# Tuning an antibody Fv against Tsr0549

The target is the Tsr0549 protein of Thermosynechococcus, possibly a single domain of it: MSIQLSKRRECGGTWVVDVDLGRSPTAEELATLAQRYGGRCRQFQQLVWLDLPSGRITASLRLSRLTMRLGDKTLEAAIIADLQQLAEGAVVTCGMDV

The starting antibody Fv has this sequence: VH: QVQLQESGPGLVKPSETLSLTCTVSGGSVSNDYRFNGWIRQPPGKGLEWIGSIVFGDILLYNPSLKSRVTISVDTSKNQFSLKMNSMTAADTAVYYCARLAITFLDDDSDDPDLPFDYWGQGTLVTVSS VL: QSALTQPPSVSGAPGQRVAISCTGSSANADAFSDFHWYQQLPRTAPKLLIYGKDKRASGVPDRFSGSQSGTSASLVITGLQPEDEADYFCQSYDNSIDSFVFGTGTKVTVL

Structure prediction before any mutation:
């Protein structure tokens, strides 16, 4: 299952990337993602924010879409790759086993 | 300048469904940094959050009211709406539509600032036979 | 259902200082987000006054100040003026019930 991406411009000219995972993320998946990139995860009912050093991601625990507002294209590409792994059902491989 | 205006009936019979609409002007109902929500105030009493909708599809509800409440958005009319079923006399109140600002923490603050910064004028809904 | 507790009323003479407390019911310091404050003049909608513990909303005079320690918050009005006679409400997000909550309200009377 591949993620679907779309870009749009919000007020003020900032580019935003919407990502459709094809399923809703779990709170644990979002927390792991935030930790990997030096950020933190906050939650209000189904709404989750990931505050990252160079921007933020907004997600829902009940919807398949999330929204990325990042100012760093390298970070954006890395996170998209991680989200593709999640959407394919791959186990998160942080902390490589020896 | 964003403005919010409530519309709907001022009188509802017991057990019936309240239906209110909030019309947004001077801005978009689909603002990504703002929640569209409903707050009520019984006469002479305090404020109670009913629920909010974010990005047109993320729903947040007061858990004590969730079973009776539906919030929806109509982007073509730049409106959002409240339906509350099974109304009783205890639901008599002024109903406000309001926007909640999501101020993301790009500064050193530890928590998001989630104030209700835009309010409609309010509409009195009386539940009476 | 859950509410933040405020005194029902406080009063002061013009020029004096009044303080309004707002206390969450949970002993858990992490149960509440930052507190916000609203002024409600008679027959009007609430107006945002203080947000994020201590930040004044646009156009709010600096005689209004807010503070927060743990599950308690305080709104202070110095140099009290007749136009400050209103109801004041605090607001937070209560993580223990997963809901926005408002205070019970405080009527400020200017003597």
């Amino acid at each position: 299952m591949s993620i679907q991406l779309s870009k749009r411009r919000e007020c003020g000219g900032t580019w935003v990337v919407d990502v459709d995972l094809g399923r809703s993320p779990t709170a644990e998946e979002l927390a792991t993602l935030a930790q990997r990139y030096g950020g933190r995860c906050r939650q209000f009912q189904q709404l989750v924010w990931l505050d990252l050093p160079s921007g933020r991601i907004t997600a829902s625990l009940r919807l398949s879409r999330l929204t990325m507002r990042l100012g760093d294209k390298t970070l954006e590409a890395a996170i998209i790759a991680d989200l593709q792994q999640l959407a394919e059902g791959a186990v998160v491989t942080c902390g490589m086993d020896v | 300048q964003v403005q919010l205006q409530e519309s709907g009936p001022g009188l509802v019979k017991p057990s019936e469904t309240l239906s209110l609409t909030c019309t947004v002007s001077g801005g978009s109902v689909s603002n990504d940094y703002r929640f569209n929500g409903w707050i009520r105030q019984p006469p002479g009493k305090g404020l109670e959050w009913i629920g909010s909708i974010v990005f047109g599809d993320i729903l947040l509800y007061n858990p004590s009211l969730k079973s009776r409440v539906t919030i929806s958005v109509d982007t073509s009319k730049n409106q959002f709406s409240l339906k509350m079923n099974s109304m009783t006399a205890a639901d008599t109140a002024v109903y406000y539509c309001a926007r909640l600002a999501i101020t993301f923490l790009d500064d050193d603050s530890d928590d998001p600032d989630l104030p209700f910064d835009y309010w409609g004028q309010g509409t009195l809904v009386t539940v009476s036979s | 259902q859950s509410a933040l507790t405020q005194p029902p009323s406080v009063s002061g003479a013009p020029g004096q200082r009044v303080a309004i407390s707002c206390t969450g019911s949970s002993a858990n310091a992490d149960a509440f987000s930052d507190f916000h404050w609203y002024q409600q003049l008679p027959r009007t909608a609430p107006k945002l006054l203080i947000y994020g513990k201590d930040k004044r909303a646009s156009g709010v005079p600096d005689r209004f100040s807010g503070s927060q320690s743990g599950t308690s918050a305080s709104l202070v009005i110095t140099g009290l003026q007749p136009e400050d006679e209103a109801d004041y409400f605090c607001q937070s997000y209560d993580n223990s019930i997963d809901s926005f909550v408002f205070g019970t309200g405080t009527k400020v009377t200017v003597l």

Binder residues are marked HC (heavy chain) or LC (light chain) and numbered sequentially along each chain, not by an antibody scheme. Every structure and outcome here is a computational prediction, and none comes from an assay.

The site lies mostly on the target's strands. Target F44, L47 and W49 form a hydrophobic patch, Q45 and Q46 sit in an adjoining loop, and arginines including R40, R42, R56, R65 and R69 add positive charge. Each round mutates the reference, meaning the best design so far, and is judged against it.

## Round 1: HC F55Y

HC F55, in CDR-H2, packs against target T58. All told, the F55Y variant is predicted to bind about as well as the reference, which stays unchanged.

The tyrosine keeps the packing and adds a hydrogen bond to T58, while HC Y33 loses its hydrogen bond to target R69. The new bond may only repay the cost of taking the hydroxyl out of water.

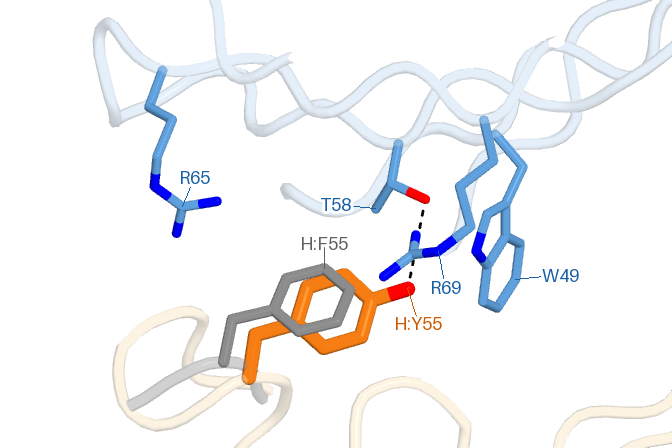
HC F55Y near target W49, T58, R65 and R69, with the old side chain gray, the new one orange and target residues blue. Only one of the repeated predictions is pictured each time, with dashes for its possible hydrogen bonds; the description keeps to bonds found in a majority of the models.

## Round 2: HC F104T/S109E

In CDR-H3, HC F104 rests on target R56, and HC S109 grazes target R40 and R42. Under F104T/S109E, predicted affinity holds roughly steady, and the pair is not kept.

Neither new residue makes a lasting target contact, so the glutamate finds no arginine partner. Both positions may matter little in this pose, although opposing effects could cancel.

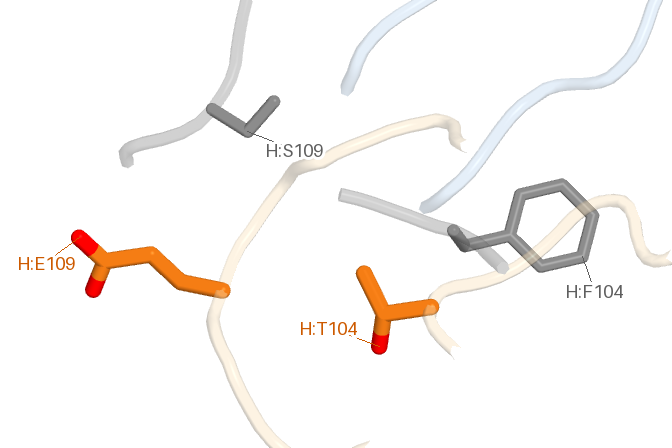
HC F104T/S109E, with the old binder overlaid on the new pose and no target residue near enough to draw.

## Round 3: HC D111E

HC D111, in CDR-H3, forms a salt bridge with target R42. The D111E change seems to hurt modelled binding and is dropped.

The glutamate has no stable contact, the pose shifts, and HC D32 loses its salt bridge to target R8. Since the charge is conserved, geometry is the likely problem: one extra methylene can put a carboxylate out of position.

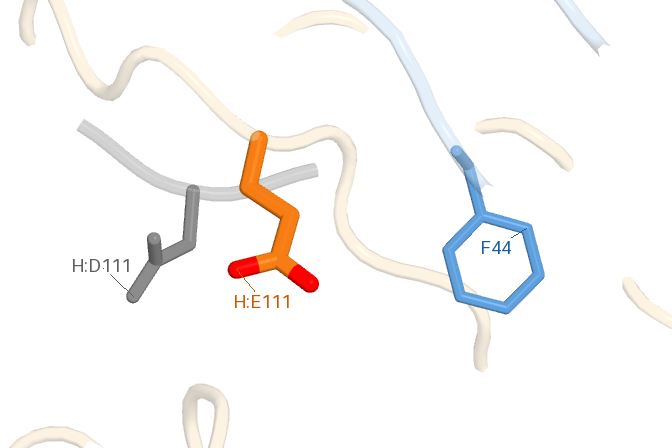
HC D111E near target F44, with the old binder overlaid on the new pose.

## Round 4: LC D98Q

LC D98, in CDR-L3, packs on target Q45 and makes a backbone hydrogen bond with it. My guess, from the prediction, is that D98Q leaves binding essentially unchanged, so the reference stands.

The glutamine loses the packing but retains the hydrogen bond. The negative charge appears dispensable beside this neutral target residue.

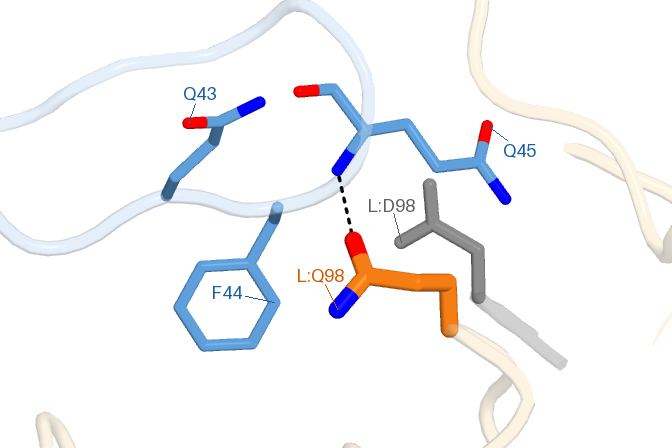
LC D98Q beside target Q43, F44 and Q45.

## Round 5: HC S109Q

This round changes HC S109 alone, a residue that only brushes target R40 and R42. Introduced into the binder, S109Q gives a predicted affinity that is about conserved, and it is not adopted.

Like the glutamate in round 2, the glutamine never settles on the target. Neighboring HC D110 loses its salt bridge to target R40 at no evident cost, which suggests that this stretch of loop is loosely held.

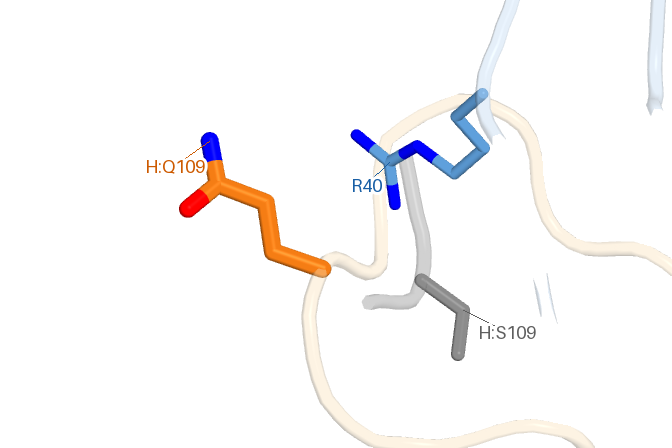
HC S109Q near target R40, with the old binder overlaid on the new pose.

## Round 6: HC I58Y

HC I58, in CDR-H2, nestles against target Q46, L47, S60 and L63. All told, the I58Y variant is predicted to bind more weakly and is set aside.

The tyrosine hydrogen-bonds to target Q46 and R62 but no longer packs on S60. The pose shifts, separating HC D32 from target R8 and HC Y33 from target R69. The ring is probably too large for the space that isoleucine fills, and its new bonds do not compensate.

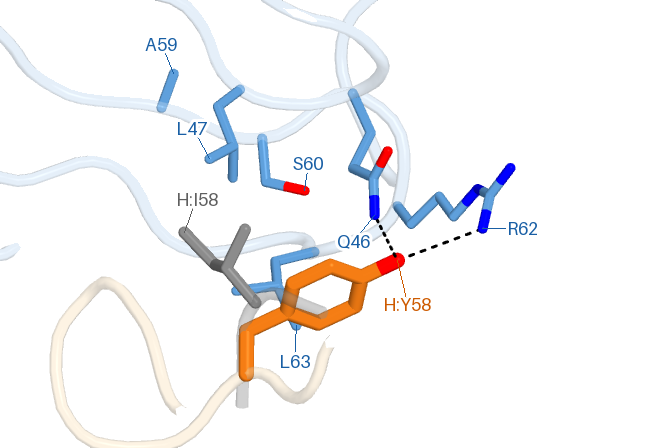
HC I58Y among target Q46, L47, A59, S60, R62 and L63.

## Round 7: HC L59T

HC L59, in CDR-H2, meets the target through a backbone hydrogen bond to Q46. Under L59T, predicted affinity goes up, and this variant becomes the reference.

The threonine keeps that bond and adds a side-chain hydrogen bond to Q46. A small polar residue plausibly suits the glutamine better than a leucine that does no packing on the target. The bond from HC Y33 to target R69 disappears again, so it seems expendable.

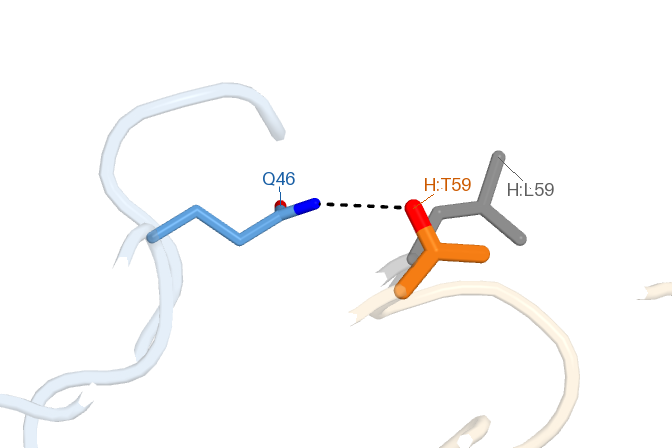
HC L59T next to target Q46.

## Round 8: HC D32P

HC D32, in CDR-H1, forms salt bridges with target R8 and R69, though it also lies near the like-charged target E10. The D32P change seems to hurt modelled binding badly and is discarded.

The proline packs on R69 but cannot form salt bridges, and HC T59 loses its side-chain bond to target Q46. Removing an acid from between arginines probably costs far more than escaping E10 returns. Proline may also constrain the loop.

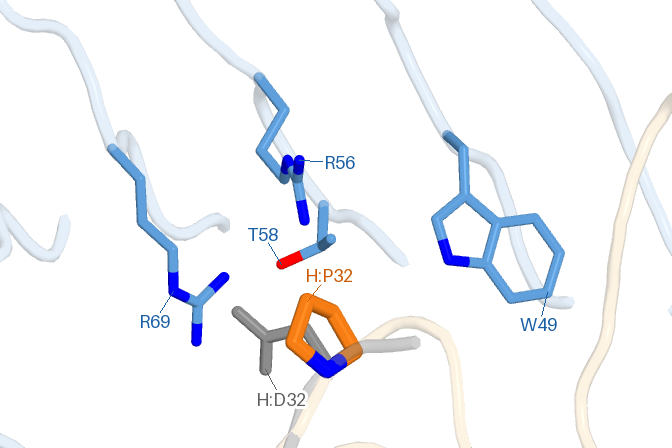
HC D32P near target W49, R56, T58 and R69, with the old binder overlaid on the new pose.

## Round 9: HC D111Y

HC D111 is still the salt-bridge partner of target R42. My guess, from the prediction, is that D111Y weakens binding, so the aspartate stays.

The tyrosine merely skims target R42 and Q43, and the side-chain bond from HC T59 to target Q46 is lost. Together with round 3, this suggests that the pose needs both the charge and the short reach of aspartate here.

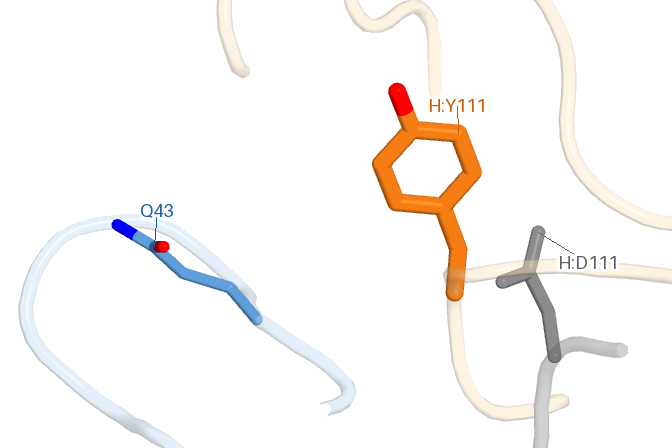
HC D111Y near target Q43, with the old binder overlaid on the new pose.

## Round 10: HC L60F/I102V

HC L60, in CDR-H2, lies against target Q45 and L47, while HC I102, in CDR-H3, lies against target W49. Introduced into the binder, L60F/I102V gives a predicted affinity that is improved, and both mutations enter the reference.

Each position keeps its partners, but the pose shifts. HC D32 leaves target R8 and E10, gaining a salt bridge to target R56 and a backbone hydrogen bond to W49. Enlarging one hydrophobic side chain while trimming another may seat the binder better, but neither mutation can be credited alone.

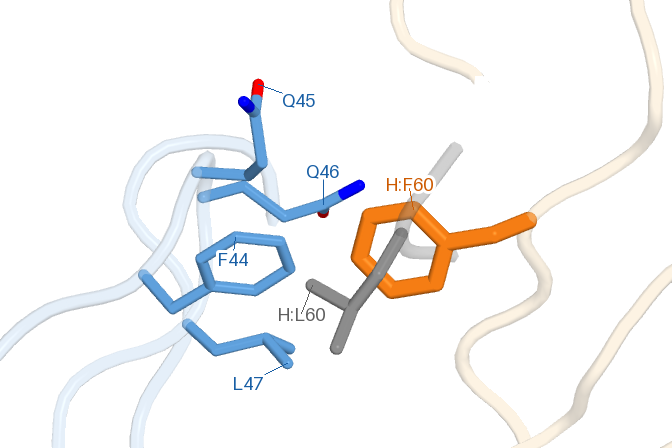
HC L60F beside target F44, Q45, Q46 and L47.

## Round 11: LC D98E

In the shifted pose, LC D98 makes only glancing contact with target Q45. All told, the D98E variant is predicted to bind much as the reference does and is not retained.

The glutamate touches Q45 just as lightly. Extra length presumably achieves little without a positive partner to reach.

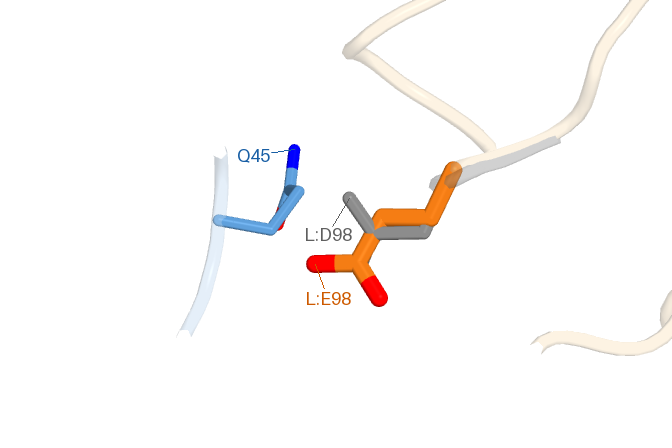
LC D98E next to target Q45.

## Round 12: HC D32Y

HC D32 now forms salt bridges with target R56 and R69, packs on R56 and T58, and makes a backbone hydrogen bond with target W49. Under D32Y, predicted affinity goes down sharply, and the reference stands.

The tyrosine preserves the backbone bond and packs on target T58, T67 and R69, but the salt bridges are gone. Proline and tyrosine have very different shapes, so their shared lack of charge is the likeliest reason both fare so poorly.

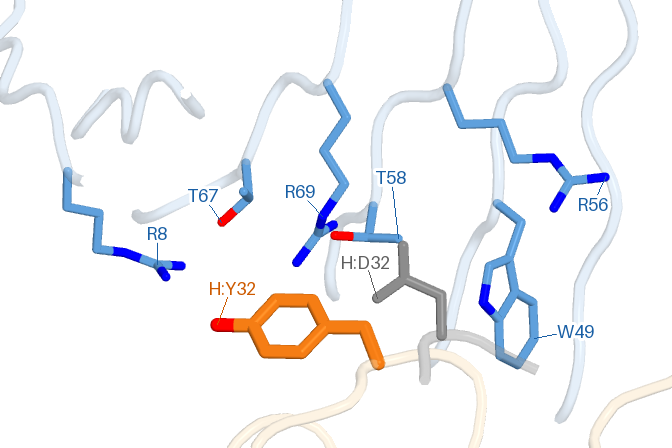
HC D32Y among target R8, W49, R56, T58, T67 and R69.

## Round 13: HC T103S

HC T103, in CDR-H3, has no persistent target contact. The T103S change seems to do next to nothing for modelled binding and is left out.

The serine also stays clear of the target, and the loop apparently tolerates losing the methyl group.

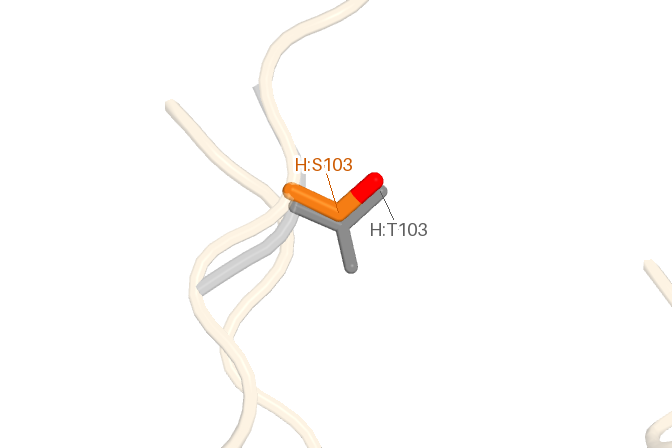
HC T103S, with no target residue near enough to draw.

## Round 14: HC Y33P

HC Y33, in CDR-H1, packs against target W49 and R56 and hydrogen-bonds to target D51. My guess, from the prediction, is that Y33P weakens binding greatly, so it is dropped.

The proline touches only target T58. The pose shifts, and HC D32 loses its hold on W49 and R56, while CDR-H3 gains backbone bonds to target R40. The damage may reflect both the missing aromatic side chain and a distorted loop.

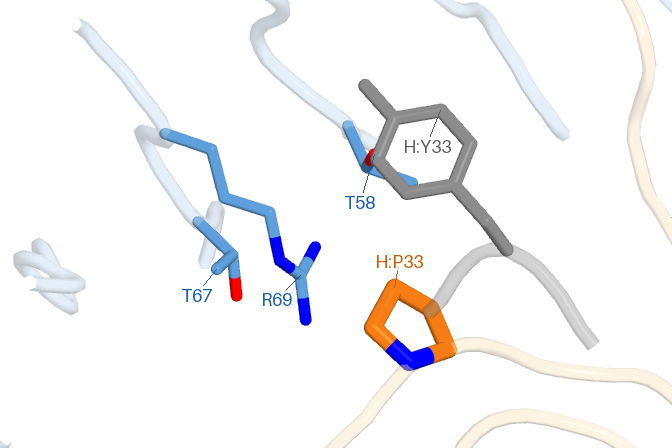
HC Y33P near target T58, T67 and R69, with the old binder overlaid on the new pose.

## Round 15: LC D98P

LC D98 still just brushes target Q45. Introduced into the binder, D98P gives a predicted affinity that is roughly conserved, and the reference is unchanged.

The proline's contact is equally faint, and LC Y93 stops packing on Q45. With glutamine, glutamate and proline all tolerated, position 98 appears peripheral.

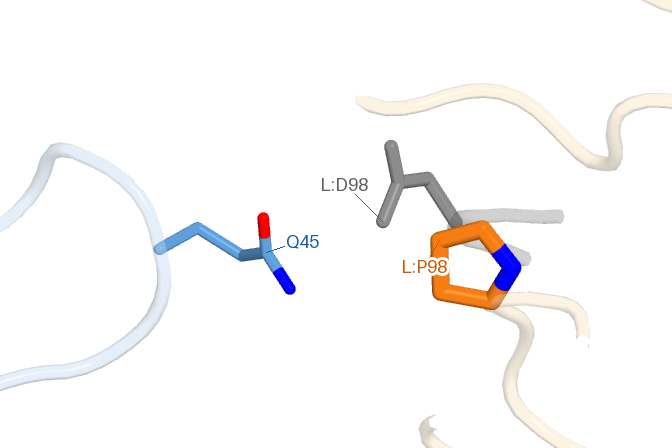
LC D98P next to target Q45.

## Round 16: HC L105G

HC L105, in CDR-H3, lies at the fringe of target R40 and R42. All told, the L105G variant is predicted to bind more strongly and becomes the reference.

The glycine itself scarcely meets the target, but HC D108 now packs against both arginines. Removing the leucine may give the loop the room or flexibility to bring this acid closer.

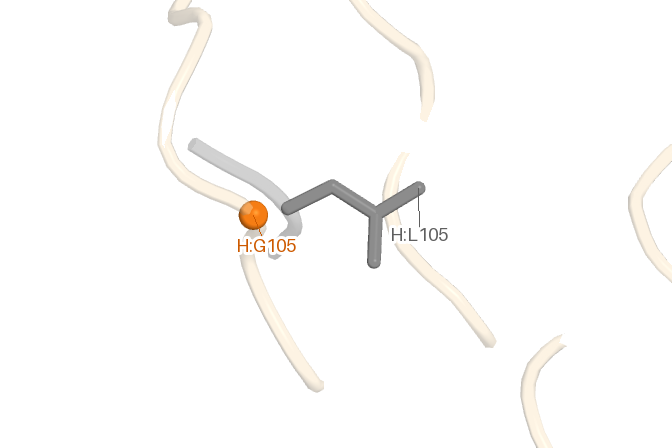
HC L105G, with no target residue near enough to draw.

## The resulting design

The best design carries HC L59T/L60F/I102V/L105G. It is predicted to bind far better than the start, with a confidently modelled interface.

Its sequence is: VH: QVQLQESGPGLVKPSETLSLTCTVSGGSVSNDYRFNGWIRQPPGKGLEWIGSIVFGDITFYNPSLKSRVTISVDTSKNQFSLKMNSMTAADTAVYYCARLAVTFGDDDSDDPDLPFDYWGQGTLVTVSS VL: QSALTQPPSVSGAPGQRVAISCTGSSANADAFSDFHWYQQLPRTAPKLLIYGKDKRASGVPDRFSGSQSGTSASLVITGLQPEDEADYFCQSYDNSIDSFVFGTGTKVTVL

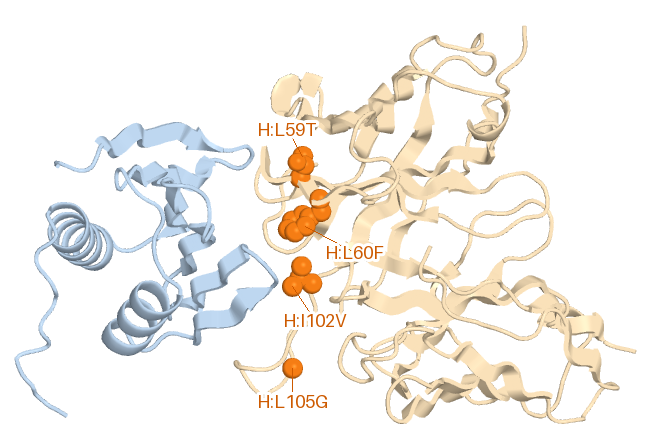
The final complex, with the target pale blue, the binder pale orange and side chains that differ from the start as orange spheres.

## What this target wants

The predictions favor hydrophobic cover over target F44, L47 and W49. HC F35, F55, F60, V102, F104, P112 and L114 contribute to it, along with LC Y93. Compact, branched HC I58 suits the space by target L47 and L63, while HC Y33 both packs on W49 and hydrogen-bonds to target D51.

They also favor well-placed aspartates against the target's arginines. The clearest case is HC D32, facing R56 and R69. HC D57 pairs with R65 and HC D108 with R40, although neither was varied, and glycine at HC 105 seems to help D108 approach. Aspartate at HC 111 and threonine at HC 59 are preferred in the earlier pose, but neither keeps a steady target contact in the final model.

The predictions argue against removing the charge at HC 32, putting proline at HC 33, placing a bulky ring at HC 58, or swapping HC D111 for a larger residue. The mutations tried at HC 103, HC 109 and LC 98 offer little, so the fit over the hydrophobic patch and the placement of acids deserve attention first.